# Design review: a nanobody against ribosomal protein L7/L12

The target is ribosomal protein L7/L12 from Streptomyces, possibly a single domain of it.

Target sequence: MAEPVTYAVLICDDEPYAALLTQVGGRSLDVVRVVRRLTGLSLSYSKLLVSRAPVIVLDGLPRDMAEAAVSDLVAAGAEAEVRAGSWTGLPASGDSLG

Starting nanobody (VHH), numbered sequentially along the chain: EVQLVESGGGLVQTGGSLRLSCTASGSPIRNLNMGWYRQVPGTQYELVAGINILGFIRYEDSVKGRFTISRDNAKNTLYLQMNSLKPEDTGMYYCAGYDIAYLEWSWGQGTQVTVSS

In silico complex, binder last:
């Protein structure tokens, strides 16, 4: 069983990046397992997230971690890419929230 | 549906402290990217501090070293400890959450923070 990625509470000053899952590919269970490990979400939430592709799987990351996440997704058979991210997966400012 | 309820706002003098709380129901906060936004009258909302589902934290530059975001997953509660408050920190503070699996935003009604000179 792959060990879940564990992040301590981290204060990040770096420009944020995101891991975008663009296509799941033919090995969907392997992709779900990678997403579960990367996010720490339950299996059911990870399946739901993957089903939303194209979807940002993780946001607000340091560049090297976004690159590692994309590499893991591609190794599992998906298409994925690094994108400029946003504040911890939330809008930084500007528009109304509602 | 996720509901967010803020508390802890109030009137405080310059240099004082407040602790905001945001209790969630309807979803564990471990599933959410969460943050505190503030709105000064006549301006857009500004993300003050955020924490993603992995625990990565970012702060707006003007609050770094003074504000601390944290969460307690067991209590399903997000916190903002605000120290060394300045009049410019005055505003309505909102807790917000984004469920990355359902692609849905939730946020509370807000709590007023007023910092007097």
């Amino acid at each position: 069983m792959a060990e879940p990625v564990t992040y301590a509470v981290l204060i990040c000053d770096d420009e944020p990046y995101a891991a975008l899952l663009t296509q799941v590919g033919g090995r969907s269970l392997d992709v779900v397992r990678v997403v579960r490990r990367l996010t720490g979400l339950s299996l059911s939430y990870s399946k739901l997230l993957v089903s939303r592709a194209p979807v940002i799987v993780l946001d607000g990351l340091p560049r090297d971690m976004a690159e590692a996440a994309v590499s893991d997704l591609v190794a599992a058979g998906a298409e994925a890419e690094v994108r400029a991210g946003s504040w911890t997966g939330l809008p930084a400012s500007g528009d109304s929230l509602g | 549906e996720v509901q967010l309820v803020e508390s802890g706002g109030g009137l405080v003098q310059t240099g004082g402290s407040l602790r905001l709380s945001c209790t969630a129901s309807g979803s564990p906060i471990r599933n959410l990217n969460m943050g505190w936004y503030r709105q000064v009258p006549g301006t857009q909302y500004e993300l003050v501090a955020g924490i993603n589902i992995l625990g990565f934290i970012r702060y707006e530059d003007s609050v770094k070293g003074r504000f601390t975001i944290s969460r307690d997953n067991a209590k399903n509660t997000l916190y903002l400890q605000m120290n060394s408050l300045k009049p410019e920190d005055t505003g309505m503070y909102y807790c917000a959450g984004y469920d990355i699996a359902y692609l849905e935003w939730s946020w509370g009604q807000g709590t007023q923070v007023t910092v007097s000179s």

The structures and outcomes described here are computed, so they are plausible predictions that no measurement has verified.

## Round 1: G55E

G55E, in CDR2, is predicted to be harmless but no improvement, so the starting design remains the parent, the best design so far. Binder Gly55 only grazes target Leu10, and the glutamate finds no lasting partner. Elsewhere, binder Asn31 loses contact with target Leu41, and binder Ile57 with target Ile11. The new carboxylate probably stays in solvent, where its charge costs little.

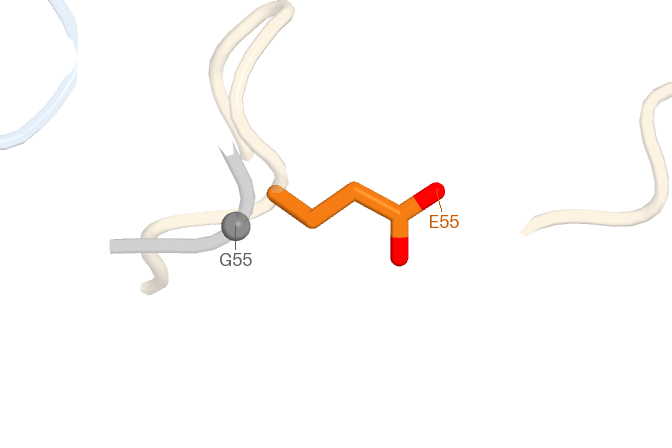
Close-up of G55E, with the old side chain gray and the new one orange; target residues, otherwise blue, are too distant to be drawn here. Only one of the repeated predictions is pictured each time, with dashes for its possible hydrogen bonds; the text goes by what most predictions agree on, which may be fewer bonds.

## Round 2: L54E and L103V

With L54E in CDR2 and L103V in CDR3, the nanobody is predicted to bind more weakly, and both substitutions are dropped. In the parent, Leu54 rests against target Thr39 and Leu58, while Leu103 skims target Arg52 and Val55. The variant cannot be placed reliably, so its contacts are unknown. Burying a charge beside a target leucine is a plausible cause, but the valine may share the blame.

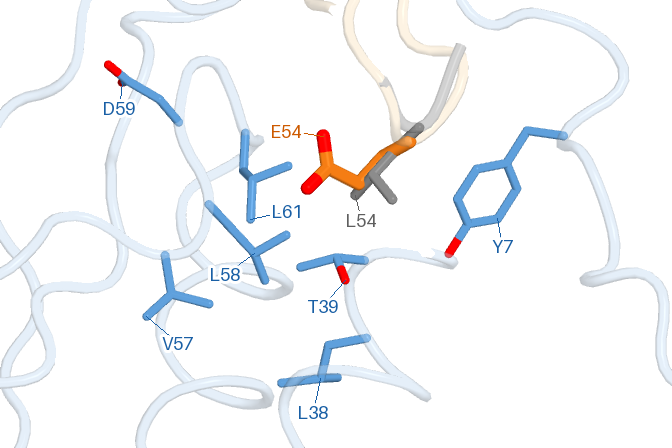
L54E among target residues including Leu38, Thr39, Leu58 and Asp59.

## Round 3: N52D

N52D, in CDR2, is a predicted loss and is not kept. Binder Asn52 hydrogen-bonds to the backbone of target Asp59 and lies against target Thr88. With aspartate, no dependable binding arrangement emerges. Aspartate has nearly the shape of asparagine but lacks its donor amide, so it probably forfeits the bond while bringing negative charge close to an acidic residue.

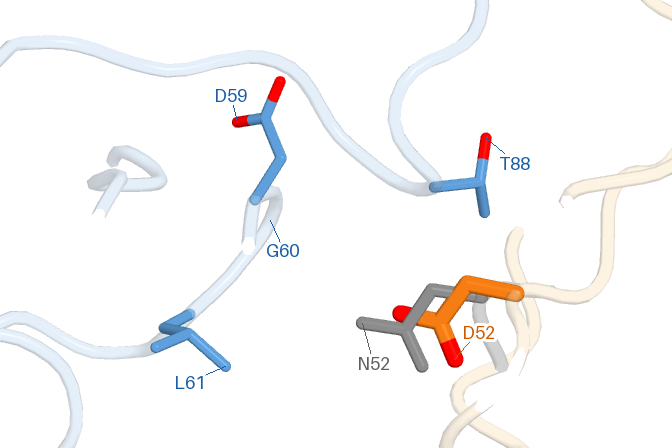
N52D beside target Asp59, Gly60, Leu61 and Thr88.

## Round 4: Y102T

The CDR3 substitution Y102T is predicted to be harmful, and the parent stands. Binder Tyr102 lies against target Tyr45 and Leu48, whereas threonine scarcely reaches these or target Arg52. Binder Arg58 also loses its hydrogen bond to the backbone of target Asp14. Giving up nonpolar contact with nothing in return may explain the result, though it does not establish that a ring is required.

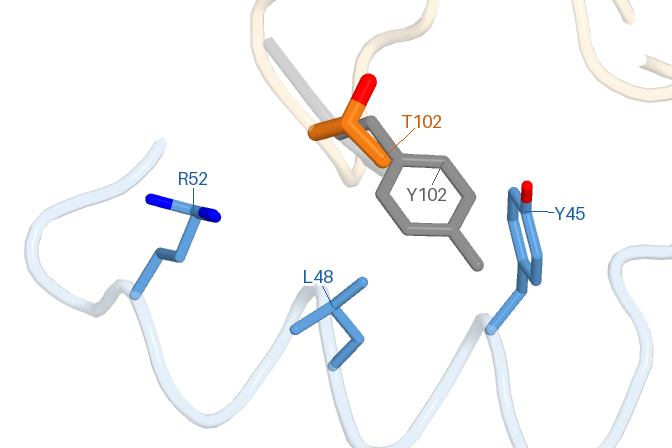
Y102T with target Tyr45, Leu48 and Arg52.

## Round 5: I53V and L54Q

Changing adjacent CDR2 residues with I53V and L54Q gives a predicted loss, so neither is retained. Binder Ile53 contacts target Thr39 and Leu41, and valine keeps only Leu41. Binder Leu54 contacts target Thr39 and Leu58, and glutamine keeps only Leu58. Packing also disappears between binder Leu47 and target Leu90, and between binder Asn52 and target Thr88. A shorter side chain beside a more polar one probably covers this largely nonpolar patch less well.

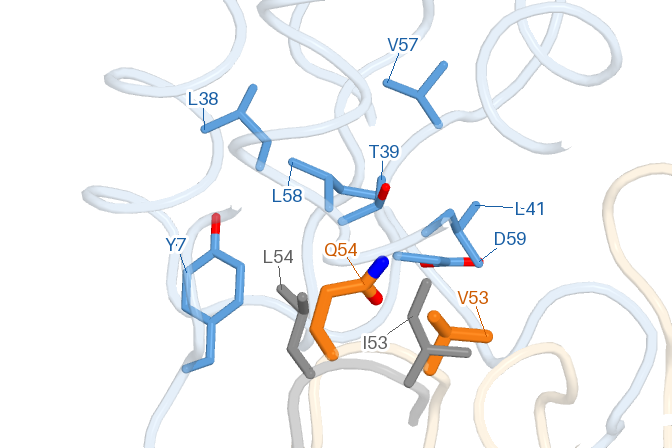
I53V and L54Q near target residues including Thr39, Leu41 and Leu58.

## Round 6: N31S and Y98D

N31S in CDR1 and Y98D in CDR3 leave predicted binding about the same and are not adopted. Binder Asn31 touches target Leu41 and Tyr45, while the smaller serine reaches only the tyrosine. Binder position 98 is marginal to target Gly89 and Leu90 with either side chain, which may be why so different a residue is tolerated. Binder Ile53 loses target Leu41, and binder Tyr94 picks up target Leu97.

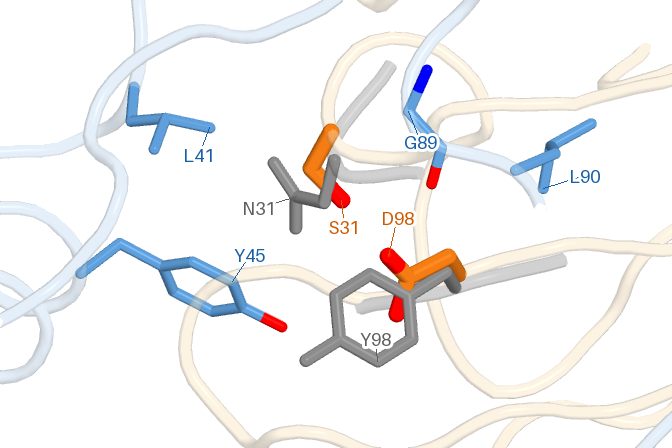
N31S and Y98D with target Leu41, Tyr45, Gly89 and Leu90.

## Round 7: S27H

The CDR1 variant S27H is predicted to bind more weakly and is set aside. Binder Ser27 hardly meets target Tyr45, whereas histidine both presses against it and hydrogen-bonds to it. Farther away, binder Asn52 trades target Thr88 for Trp87, and binder Arg58 loses its bond to the backbone of target Asp14. The local contacts do not explain the loss; the disturbance in CDR2 may outweigh them.

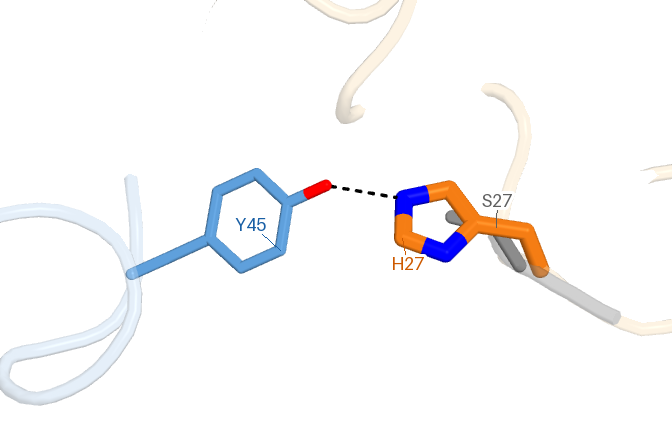
S27H next to target Tyr45.

## Round 8: A101P

A101P, in CDR3, is a predicted gain, and this variant becomes the parent. Binder Ala101 contacts target Tyr45 and Leu48, and its backbone hydrogen-bonds to target Arg52. Proline gives up that bond and sits against target Leu41 and Tyr45. Binder Leu103 now engages target Val55, and binder Tyr94 reaches target Leu97. Proline restricts the backbone and offers a nonpolar ring, so it may hold the loop in a shape that suits this hydrophobic surface.

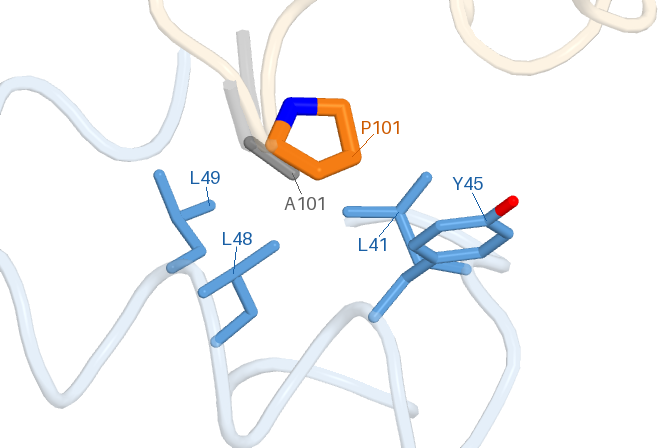
A101P with target Leu41, Tyr45, Leu48 and Leu49.

## Round 9: R58W

R58W, in CDR2, is predicted to be harmful and is discarded. In the parent, Arg58 lies along target Cys12, Pro16 and Trp87 and hydrogen-bonds to the backbone of target Asp14. Tryptophan retains only the Trp87 contact, and binder Tyr37 loses its packing against target Pro91. A rigid indole probably cannot follow the path that arginine's flexible chain takes to the backbone of this acidic loop.

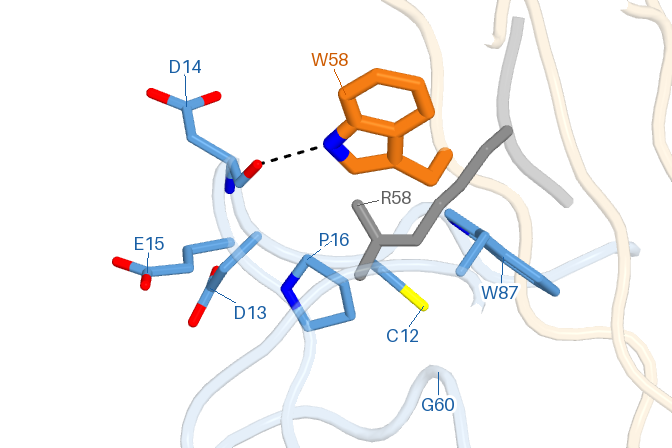
R58W beside the target stretch from Cys12 to Pro16, with Gly60 and Trp87.

## Round 10: F56Y and I100V

With F56Y in CDR2 and I100V in CDR3, the design is predicted to bind more tightly, and both are carried forward. Binder Tyr56 keeps the phenylalanine's contacts with target Leu10, Leu61 and Pro62, but not Cys12 or Met65. Binder Val100 meets target Leu49 as isoleucine does.

Elsewhere, binder Arg30 gains target Gly40, binder Asn33 exchanges a bond to the target Thr88 backbone for contact with Leu90, and binder Tyr37 shifts its packing from target Pro91 to Gly94. Binder Tyr45 loses target Leu97. Both substitutions preserve side-chain character, and these mixed changes neither explain the gain nor assign it to either one.

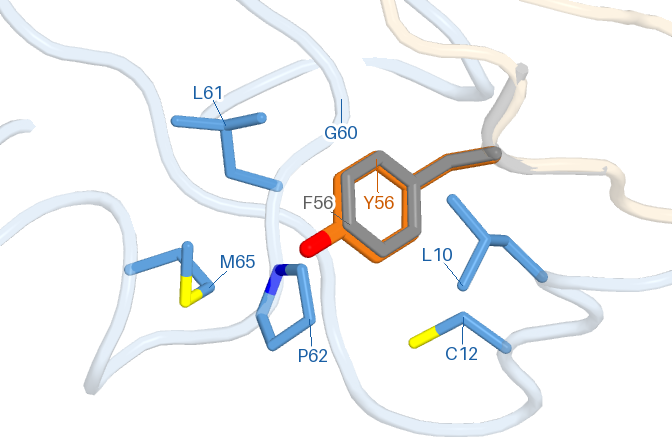
F56Y among target residues including Leu10, Cys12, Leu61, Pro62 and Met65.

## Round 11: Y102V and W105F

The CDR3 pair Y102V and W105F is predicted to be helpful and joins the parent. Binder Tyr102 contacts target Tyr45 and Leu48 and bonds through its backbone to target Arg52; valine merely brushes that arginine. Binder Phe105 keeps the tryptophan's contacts with target Leu90, Pro91 and Leu97 and adds Gly98.

Packing against target Gly94 passes from binder Tyr37 and Tyr45 to Gln44. Binder Tyr45 regains target Leu97, binder Tyr56 regains target Cys12, and binder Arg30 loses target Gly40. The smaller ring may fit the target's C-terminal loop well enough to offset the contacts lost at 102, but neither substitution is tested alone.

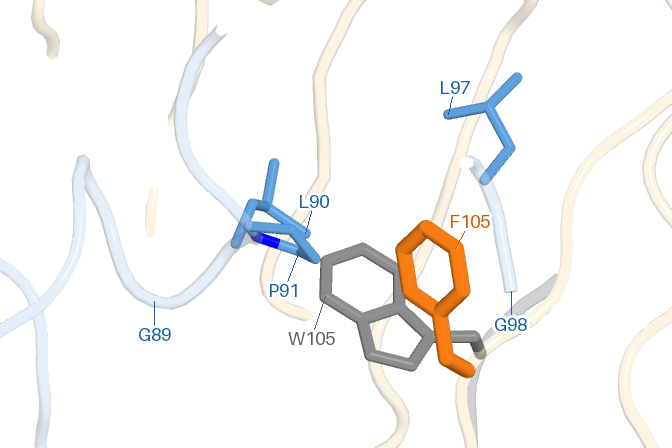
W105F with target Gly89, Leu90, Pro91, Leu97 and Gly98.

## Round 12: I53F and R58Y

I53F and R58Y, both in CDR2, produce a large predicted loss and are rejected. The parent's Ile53 contacts target Thr39 and Leu58. Its Arg58 lies against target Cys12, Pro16, Trp87 and Thr88, bonds to the backbones of target Asp14 and Gly60, and forms a salt bridge with that aspartate. The variant has no trustworthy placement. Removing the arginine's network is a likely cause, consistent with round 9, though the bulkier phenylalanine could also crowd its site.

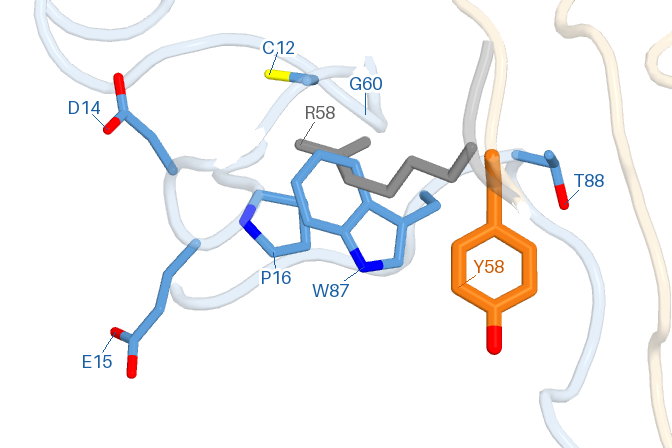
R58Y among target residues including Cys12, Asp14, Pro16, Gly60 and Trp87.

## Round 13: Y56W

Enlarging a CDR2 ring with Y56W is predicted to weaken binding, so tyrosine stays. Binder Tyr56 contacts target Leu10, Cys12, Leu61 and Pro62; tryptophan trades Leu61 for Ile11 and keeps the others. Nearby, binder Arg58 loses its hydrogen bond to the backbone of target Gly60. The site seems sized for a single ring, with the indole perhaps unsettling the arginine.

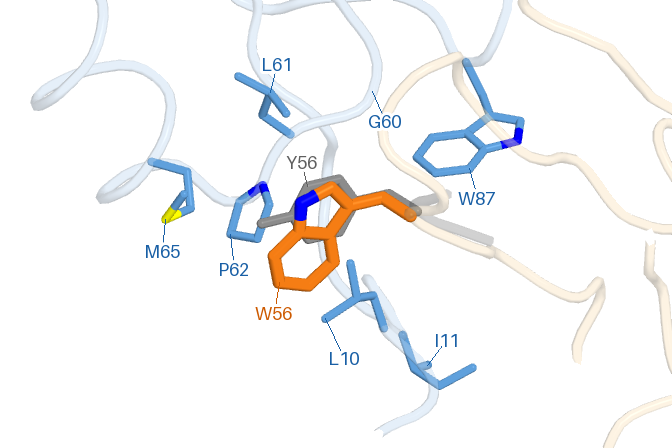
Y56W near target residues including Leu10, Ile11, Gly60, Leu61 and Pro62.

## Round 14: N31I and G35L

The design carrying N31I and G35L, both in CDR1, is predicted to bind much more weakly and is dropped. Binder Ile31 touches target Leu41 and Tyr45, as asparagine does. Binder Gly35 only grazes target Leu90, while leucine presses against target Trp87.

The nanobody shifts on the target. Binder Asn52 gains target Trp87, but binder Asn33 leaves target Thr88 and Gly89, and binder Tyr37 loses its bond to the target Pro91 backbone. Added bulk at 35 plausibly pushes this loop away, although a cost from the isoleucine cannot be excluded.

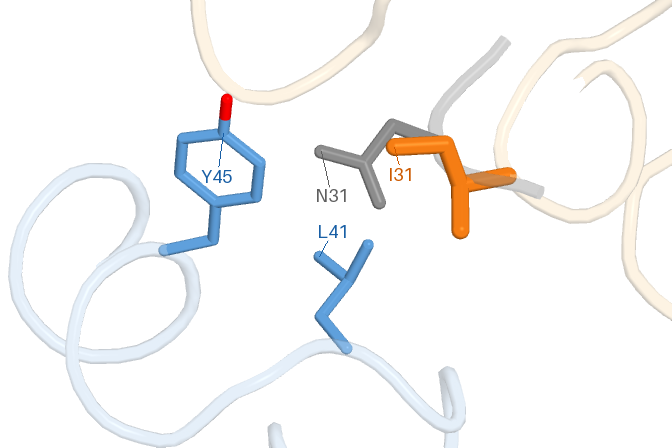
N31I with target Leu41 and Tyr45.

## Round 15: G50S and R58K

Together, G50S and R58K in CDR2 are predicted to be very harmful, and the parent is unchanged. Binder Gly50 is at the edge of contact with target Trp87 and Thr88, and serine sits against the tryptophan. Binder Lys58 only skims target Cys12, Asp13, Asp14 and Pro16, without arginine's hydrogen bonds or salt bridge.

Binder Asn33 leaves target Thr88 and Gly89 and bonds to Asp59, while binder Leu47 loses target Trp87. New contacts from binder Tyr98 to target Gly89 and from binder Trp107 to the target Leu97 backbone do not compensate. Positive charge alone seems insufficient at 58, perhaps because lysine lacks arginine's broad array of donors, but the serine may also contribute.

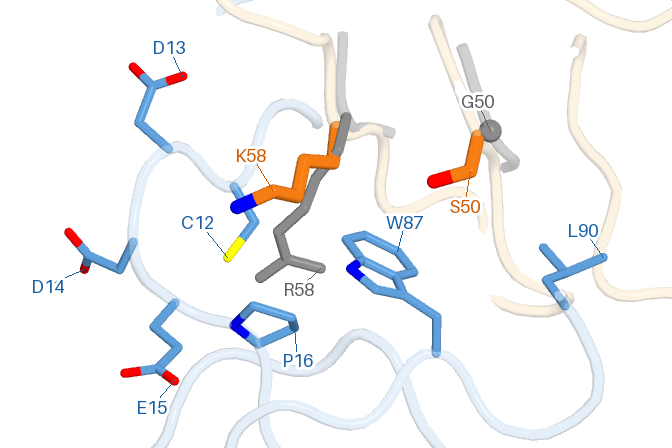
R58K and G50S with target residues including Cys12, Asp14, Pro16 and Trp87.

## Round 16: N31Y and N33S

N31Y and N33S, in CDR1, bring a large predicted loss, and neither is kept. Binder Tyr31 preserves the contacts with target Leu41 and Tyr45. Binder Asn33 rests against target Thr88, Gly89 and Leu90; serine keeps the latter pair and instead hydrogen-bonds to the Thr88 backbone. Binder Arg58 loses its bond to the target Gly60 backbone. These modest changes do not account for the size of the loss.

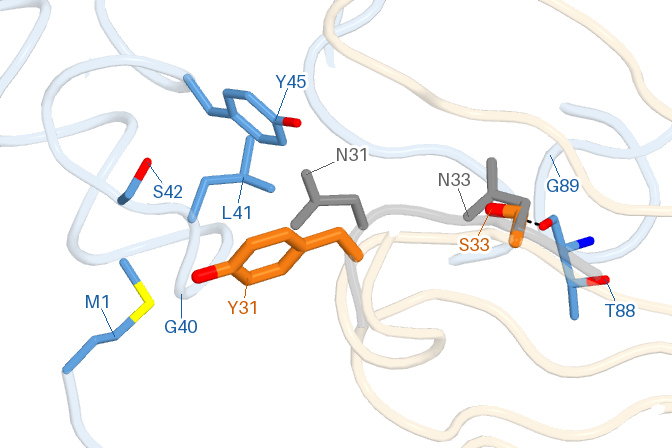
N33S and N31Y near target residues including Leu41, Tyr45, Thr88 and Gly89.

## Round 17: L103R

With L103R in CDR3, the nanobody is predicted to bind far more weakly, so leucine is retained. Binder Leu103 lies against target Arg52 and Val55. The new arginine still touches Arg52 and bonds to its backbone, but it abandons Val55 and brings like charges close together. Binder Pro101 also loses target Leu41. Repulsion and reduced nonpolar contact probably outweigh the added hydrogen bond.

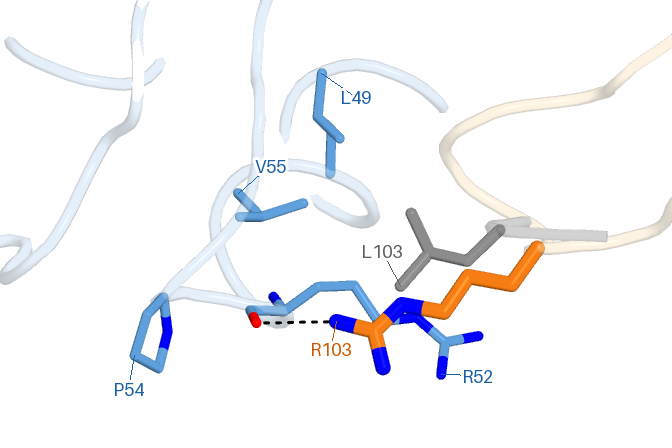
L103R with target Leu49, Arg52, Pro54 and Val55.

## Round 18: L103W

L103W, at the same CDR3 position, is predicted to be harmful and is not adopted. Tryptophan leaves the leucine's partners, target Arg52 and Val55, to lie against target Ile56 and bond to its backbone. Binder Val100 loses target Leu49. The indole may be too large for the leucine's place, settling elsewhere at the expense of the loop's fit.

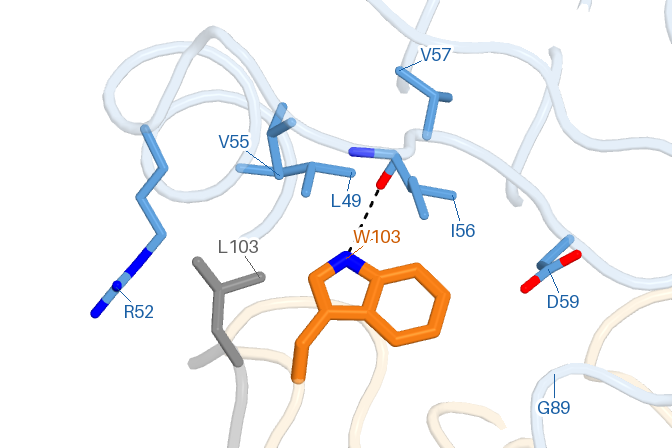
L103W among target residues including Leu49, Arg52, Val55 and Ile56.

## The resulting design

The best design is the parent formed in round 11, carrying F56Y, I100V, A101P, Y102V and W105F. It is predicted to bind much more tightly than the starting nanobody, and its interface is modelled with confidence.

Final sequence: EVQLVESGGGLVQTGGSLRLSCTASGSPIRNLNMGWYRQVPGTQYELVAGINILGYIRYEDSVKGRFTISRDNAKNTLYLQMNSLKPEDTGMYYCAGYDVPVLEFSWGQGTQVTVSS

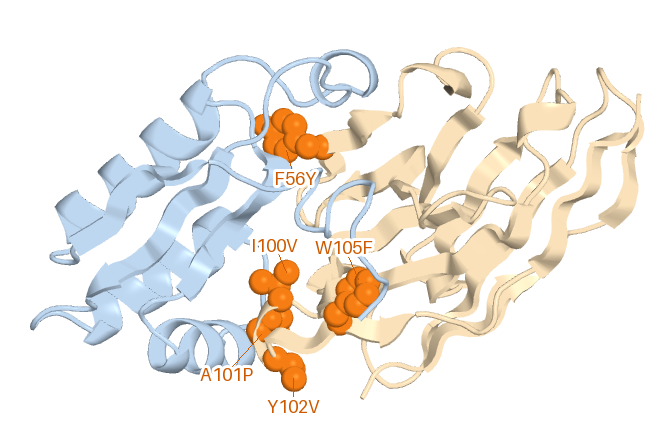
The whole final complex, with the target pale blue, the binder pale orange and the side chains that differ from the start as orange spheres.

## What this target wants from a binder

In CDR2, the predictions favor arginine at 58, which reaches the backbones of target Asp14 and Gly60 and pairs with the aspartate's charge. They also favor a neutral amide at 52 beside target Asp59, a single aromatic ring at 56 against target Leu10, Leu61 and Pro62, and aliphatic residues at 53 and 54 over target Thr39 and Leu58.

In CDR3, they favor compact nonpolar side chains: proline at 101 against target Leu41 and Tyr45, and leucine at 103 against target Val55. Valines at 100 and 102 and phenylalanine at 105, like tyrosine at 56, have support only from paired substitutions.

The target's C-terminal loop is held by binder Asn33 and Phe105 with framework residues including Tyr37, Tyr45 and Leu47. These framework positions are untested, as are the backbone pairing of binder Ile57 with target Leu10 and Cys12 and the salt bridge from binder Lys64 to target Asp13.

The predictions argue against replacing binder Arg58, placing negative charge at 52 or positive charge at 103, and using tryptophan at 56 or 103. Less directly, they disfavor polar residues at 54 and added bulk at 31 or 35. They also favor preserving existing contacts over adding hydrogen bonds, since new bonds at 27 and 103 accompany weaker predicted binding.